# Recognition of a loop-rich surface on ribonuclease Z

A surface built largely from loops and strands confronts a binder with mixed chemistry. Nonpolar side chains lie among carboxylates, hydroxyls and backbone amides, and covering the former can strip water from the latter. Here a nanobody (VHH) meets such a site on ribonuclease Z from Bacillota. All structures and outcomes described are computed predictions, and none has been checked by experiment.

Target sequence: MIIAACVDDAMGMAFNHRRQSRDVLLIRRLLQRAAGRTVWIHPDSAVLFEAQEAGSVRAAEDFLQQAGSGDICFVETAAFASWADEIEEIWLYRWNRAYPGDVFFPISLTQGWKLAEKTDFSGNSHACITEEIYKK

Starting nanobody: QVQLQESGGGLVQPGGSLRLSCAASGSISSPYYSGWYRQVPGKERELVATILDNGNTVFADSARGRFTISRGNAKNTVYLQMNNLKPEDTAVYYCWSFEPGTSLTATWGQGTQVTVSS

Predicted starting complex, target first:
């Protein structure tokens, strides 16, 4: 599986059961990179994808269990560290802001991961969002 | 389970300094994240400073240039050095620590009060 996640400057993902931010252009960019591959989400994330043609997006409570090789899992608060051996790539989207956080990205990117791509783009909620692609 | 204990809070005059310490009990795997948040009554917790697993530091705009964050030699302790303190810095300061694993959530301390009073 490929893990896609949004993080703040402190590697935070959520606070008090709420996402730190949302951006429709970030989601569009993620879907463009997915190139028609299955994008798995938790049902709670479905609202983020409503503005897109989302035929490749599948929601399930157990989406990490259902995802296969090459599938993208967009993760907000789901525990995925126990699937570490199944992770092929990490697609990290950086808000370039410091937000409140009590949920954090659980994979150390300093151990066994290489930054393959780094691209800044303009979002609709943030002037600069950074996409980082990590590979083994 | 890691437990965190803050120390070093207290009352200080404007322009003064405090050093907060956070000691972890139990085993901490490396690499890990750690840092400090603060909370003013009636507001949500806000980031003050974080030290990442690669040693890079992150500061809120209100803290940048006045505060520094570091780890102790044993890496079981995190320090927040606060200089040129202002009344706006009055809050409960919480340390936190996160180890990569099956959980997405950090361990939090109970907090230490910092009061900057003229």
């Amino acid at each position: 599986m490929i893990i896609a996640a949004c993080v703040d400057d402190a590697m935070g993902m959520a606070f008090n059961h709420r996402r730190q931010s949302r951006d429709v252009l970030l989601i569009r960019r993620l879907l463009q990179r997915a190139a028609g591959r299955t994008v798995w989400i938790h049902p709670d994330s479905a609202v983020l994808f409503e503005a897109q043609e989302a035929g490749s997006v599948r929601a399930a409570e157990d989406f990490l269990q259902q995802a296969g090789s090459g599938d993208i899992c967009f993760v907000e608060t789901a525990a995925f560290a126990s699937w570490a051996d199944e992770i092929e790539e990490i697609w990290l989207y950086r808000w370039n802001r410091a937000y409140p956080g009590d949920v954090f990205f659980p994979i150390s990117l300093t151990q066994g991961w290489k930054l393959a791509e780094k691209t800044d783009f303009s979002g609709n909620s943030h002037a600069c969002i950074t996409e980082e692609i990590y590979k083994k | 389970q890691v437990q965190l204990q803050e120390s070093g809070g207290g009352l200080v005059q404007p322009g003064g300094s405090l050093r907060l310490s956070c000691a972890a009990s139990g085993s901490i795997s490396s690499p890990y994240y750690s840092g400090w948040y603060r909370q003013v009554p009636g507001k949500e917790r806000e980031l003050v400073a974080t030290i990442l697993d690669n040693g890079n530091t992150v500061f809120a705009d209100s803290a940048r240039g006045r505060f520094t964050i570091s780890r102790g030699n044993a890496k079981n302790t995190v320090y927040l050095q606060m200089n040129n303190l202002k009344p706006e810095d009055t809050a409960v300061y919480y340390c936190w620590s996160f180890e990569p694993g099956t959980s997405l959530t950090a361990t939090w301390g109970q907090g230490t009060q910092v009061t900057v009073s003229s």

Residues are numbered sequentially along each chain, without an antibody numbering scheme. Every substitution is made in the binder, on the best version so far, called the working design.

## CDR2 and the backbone pairing of CDR3

Trial 1 makes L52T in CDR2, where the leucine rests against target A10. The predicted effect is strongly unfavorable for binding, and leucine stays. The variant has no reliably modelled pose, but threonine is shorter and more polar, and probably covers this nonpolar spot poorly.

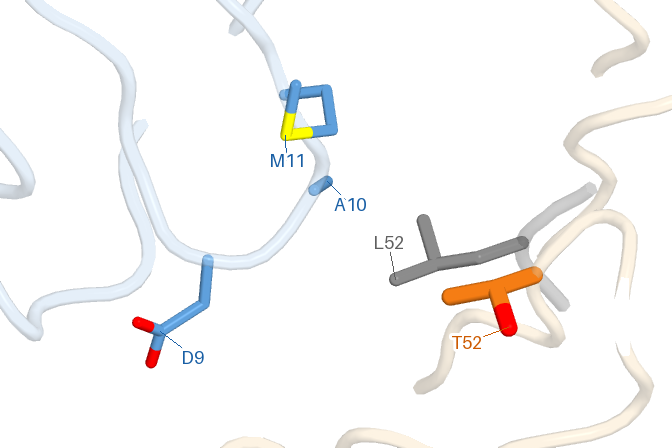
L52T beside target D9, A10 and M11, with the old side chain gray, the new one orange and target residues blue. Here and below, any dashes link polar atoms that lie close in one sampled model; the description keeps to bonds found in a majority of the models.

Trial 2 makes L104M in CDR3. The leucine touches target T77, A78, A79, V103 and P106, and its backbone hydrogen-bonds to that of target F104. The substitution is predicted to make the working design a better binder, and it is adopted. Methionine keeps the backbone bond and exchanges target A78 for M13, while a few framework contacts lapse. Its flexible, unbranched chain may fit this surface more easily.

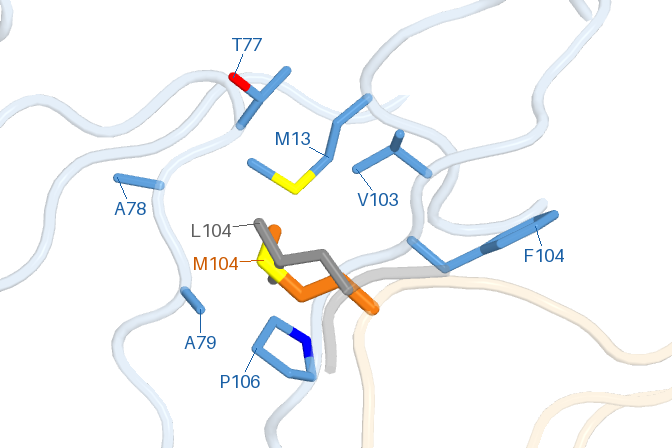
L104M among target M13, T77, A78, A79, V103 and P106.

Trial 3, S34M/M104L, changes a CDR1 serine with no lasting target contact and reverses the methionine that reaches target M13. The computed outcome is no real change in binding, so the working design stands. Binder M34 makes no stable contact and L104 misses target M13, while binder Y33 gains contacts with target F104 and F105. Since leucine alone fares worse than methionine, S34M may compensate indirectly.

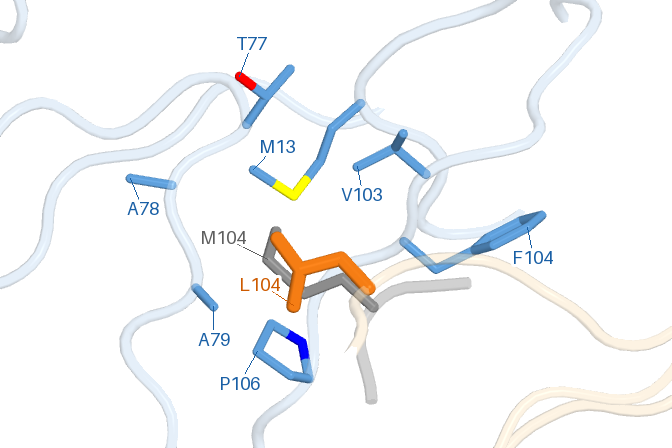
M104L with target M13, T77, A79, V103 and P106.

## The CDR loops around target M11 and S108

Trial 4 is Y33L/L52A/G101H. Binder Y33 in CDR1 touches target M11, L52 touches target A10, and G101 in CDR3 pairs its backbone with target P106. With these substitutions, the modelled hold on the target loosens, and none is kept. No dependable pose emerges. Smaller side chains at 33 and 52 could bury less surface, and histidine could strain a glycine backbone, but these effects cannot be separated.

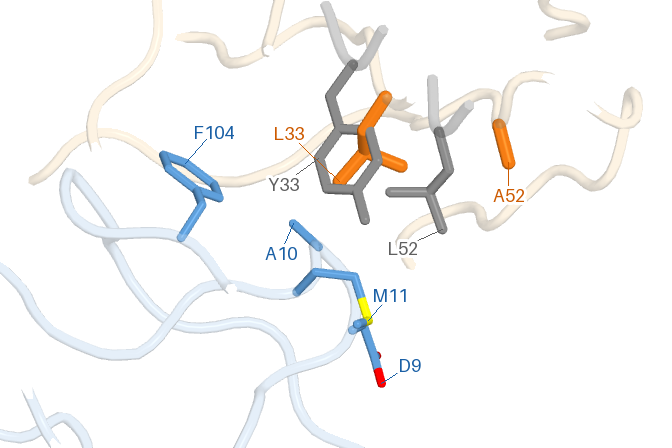
Y33L and L52A near target A10, M11 and F104.

Trial 5, Y33W/P100H, replaces the tyrosine against target M11 and a CDR3 proline against target S108. The variant is expected to fall short of the working design in binding and is set aside. Its placement is uncertain, so contacts offer no explanation, although either larger ring might be hard to accommodate.

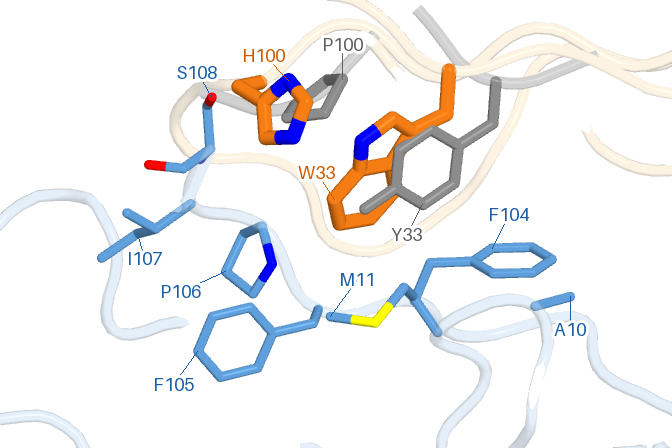
Y33W/P100H with target M11, F104, P106 and S108.

Trial 6 is L52H/F98N/P100D. The leucine meets target A10, the proline meets target S108, and binder F98 in CDR3 lies across target F104, F105 and P106. In the prediction, the combination sharply reduces binding, and it is dropped. The complex cannot be modelled with confidence. Making all these nonpolar residues polar plausibly raises the cost of shedding water, though no single substitution can be blamed.

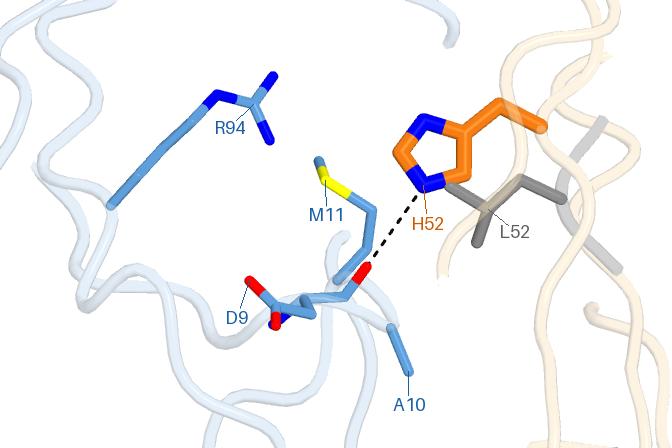
L52H beside target D9, A10, M11 and R94.

Trial 7 makes D53L in CDR2, where the aspartate hydrogen-bonds to target S108. The computed effect is highly unfavorable for binding, and aspartate remains. No trustworthy pose is found, but a leucine side chain cannot accept a hydrogen bond and would probably leave the serine hydroxyl without its partner.

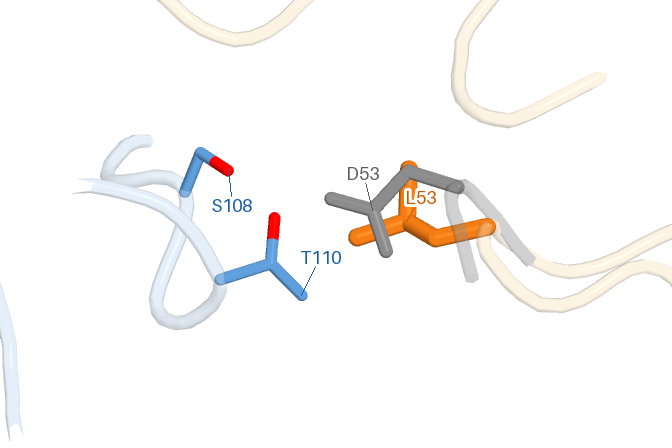
D53L next to target S108 and T110.

Trial 8 makes P100L at the CDR3 proline that touches target S108. Against the working design, this is predicted to give a better binder, and it is carried forward. Leucine reaches target P106 as well as S108. Binder Y33 also gains a hydrogen bond to the backbone of target F105, and binder L52 now meets target M11. Added nonpolar contact and release from proline's backbone constraint may both contribute.

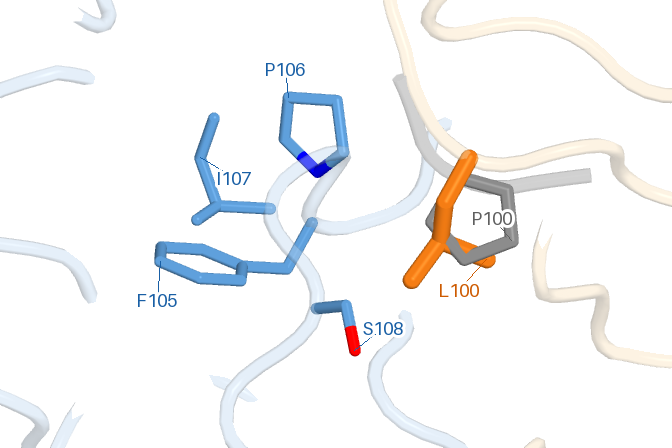
P100L against target F105, P106, I107 and S108.

Trial 9, D53Q, returns to the aspartate bonded to target S108. The predicted outcome is a loss of binding, so aspartate is retained. Glutamine hydrogen-bonds to both target S108 and T110, yet the contacts just gained by binder Y33 and L52 disappear. Taken with D53L, this suggests that aspartate's short reach or its charge matters beyond hydrogen bonding alone.

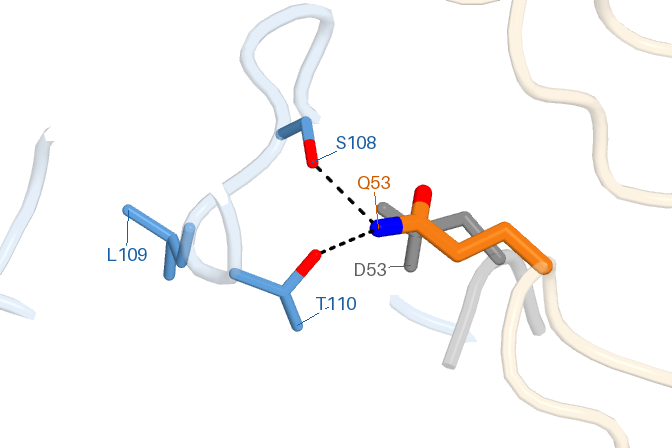
D53Q with target S108, L109 and T110.

Trial 10 makes L52F at the leucine now spanning target A10 and M11. With phenylalanine, the computed hold on the target tightens, and the variant becomes the working design. The ring touches the same residues, probably covering them more fully. Binder D53 adds a hydrogen bond to target T110, while binder Y33 loses its bond to target F105 and binder T50 leaves target A10.

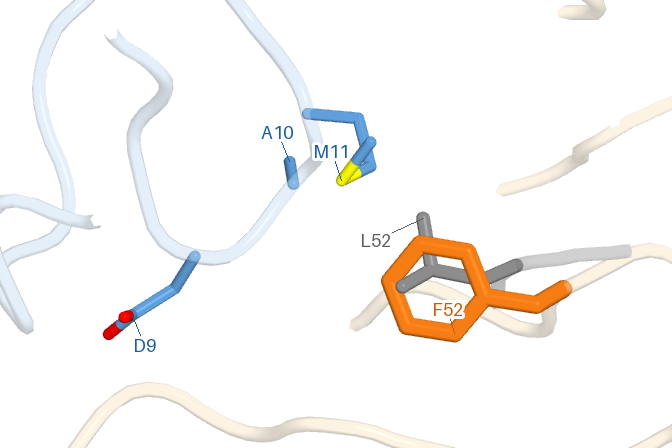
L52F beside target D9, A10 and M11.

## CDR3 along the target strand

Trial 11 is P31A/F52L/M104E. Binder P31 in CDR1 grazes target Q111, and F52 covers target A10 and M11. Binder M104 contacts target M13, T77, A79, F80, V103 and P106, and pairs its backbone with target F104. The variant is expected to surpass the working design in binding, and all three substitutions are adopted.

Binder A31 has no lasting contact, L52 keeps the ring's partners, and E104 only brushes target A78 and V103. Elsewhere, binder Y33 meets target F104, and binder Y33 and Y37 hydrogen-bond to the backbone of target F105 and G101, respectively. The interface may have resettled, but the contacts do not readily explain an improvement after so much lost packing, and no substitution earns individual credit.

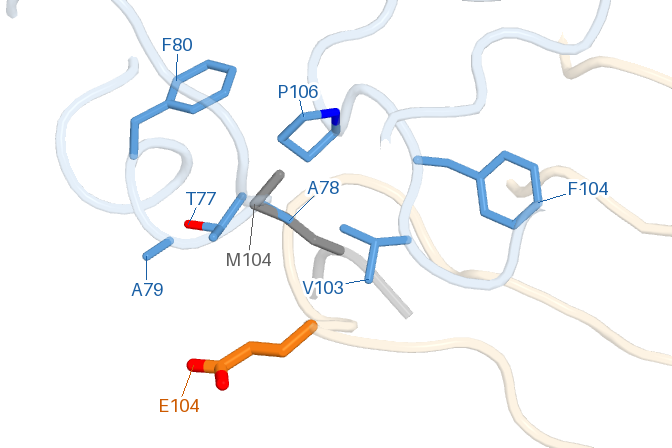
M104E among target T77, A78, A79, F80, V103 and P106.

Trial 12 is Y33D/F98W/S103T. Binder Y33 touches target M11 and F104 and bonds to target F105, binder F98 lies against target F104 and P106, and S103 in CDR3 skims target A78. What the set does, as modelled, is greatly reduce binding, and it is discarded. No pose is well defined. A carboxylate beside nonpolar residues or crowding by tryptophan could each be responsible.

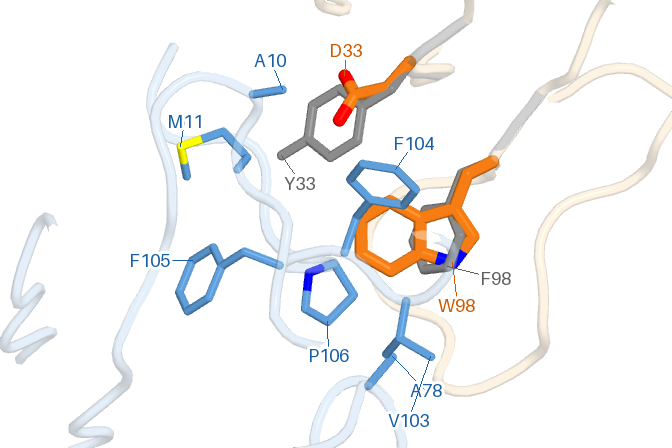
F98W and Y33D, laid onto the earlier design's pose, near target M11, F104, F105 and P106.

Trial 13 makes L100Q at the leucine against target P106 and S108. Its predicted effect on binding is severely unfavorable, and leucine stays. Glutamine keeps both neighbors and adds target I107, but binder Y33 and T105 lose their hydrogen bonds to the backbone of target F105 and D102. The likely difficulty is a polar amide that gives up water without gaining a partner.

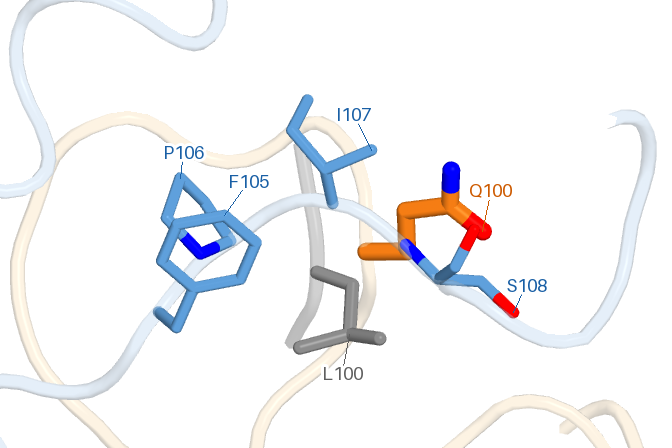
L100Q with target F105, P106, I107 and S108.

Trial 14, W96V/A106S, alters both ends of CDR3. The tryptophan rests on target F104, while the alanine touches target D102 and pairs with its backbone. The result is predicted to be a much poorer binder than the working design, and neither substitution is kept. Neither new residue holds a target contact, binder F98 leaves target P106, and binder T105 loses its bond to target D102. The loop appears to lift from the strand, though either change could start this.

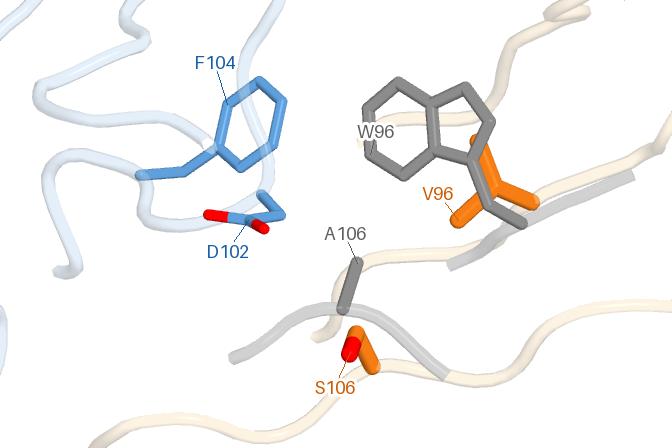
W96V/A106S beside target D102 and F104.

## CDR2 over target A10 and M11

Trial 15 makes L52W at the leucine covering target A10 and M11. The computed outcome is a large loss of binding, and the working design is unchanged. Tryptophan retains only target M11, and binder V58 also loses target A10. The indole is probably too bulky to lie close against this patch.

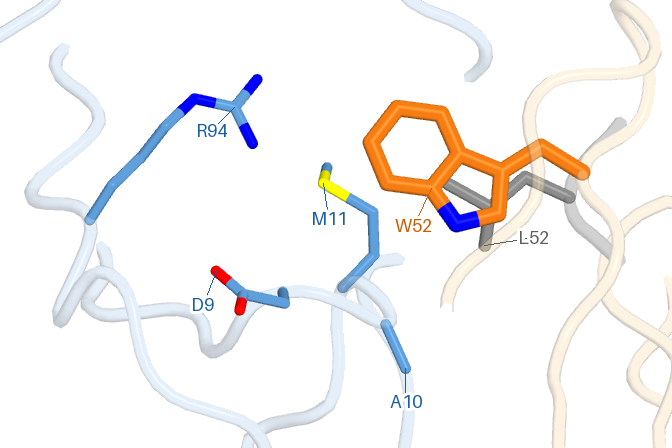
L52W near target D9, A10, M11 and R94.

Trial 16, L52F/S103A, changes that same leucine and the CDR3 serine that skims target A78. With this pair, the predicted hold on the target tightens, and both substitutions are adopted. Phenylalanine covers target A10 and M11, while alanine still only grazes target A78. In the framework, binder Y37 and E44 meet target P100 and binder L47 meets target A10, although Y37 loses its hydrogen bond. Trial 10 makes phenylalanine a plausible contributor, but its share here is not isolated.

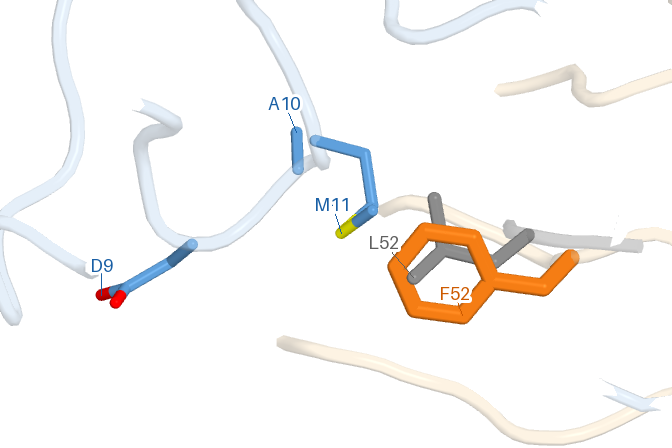
L52F with target D9, A10 and M11.

## The interface as a whole

The best design is that of trial 16, which differs from the start by P31A/L52F/P100L/S103A/L104E. It is predicted to bind far better than the starting nanobody, and its interface is modelled with confidence.

Final sequence: QVQLQESGGGLVQPGGSLRLSCAASGSISSAYYSGWYRQVPGKERELVATIFDNGNTVFADSARGRFTISRGNAKNTVYLQMNNLKPEDTAVYYCWSFELGTAETATWGQGTQVTVSS

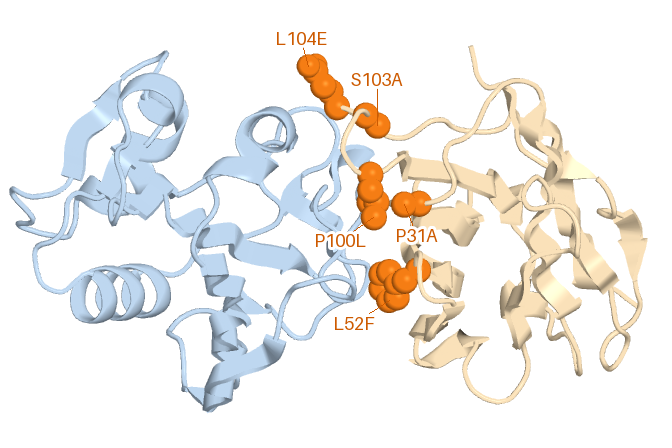
The final complex, with the target pale blue, the binder pale orange and the side chains that differ from the start as orange spheres.

The predictions favor nonpolar cover over target A10, M11, F104 and P106. At binder position 52, phenylalanine suits best among the residues tried and leucine is serviceable. Position 100 favors leucine over proline or glutamine. Binder Y33, W96 and F98 gather around target F104 and appear worth keeping, although they are only ever changed in combinations.

The favored polar contacts are an aspartate at binder position 53 facing target S108, and hydrogen bonds from binder G101, T105 and A106 to the target backbone at P106 and D102. Position 104 is less clear-cut: methionine improves on leucine, yet glutamate is accommodated alongside other substitutions with little contact.

The predictions argue against threonine or tryptophan at binder position 52, leucine or glutamine at 53, and polar or charged replacements on the nonpolar patch, even when they reach additional target residues.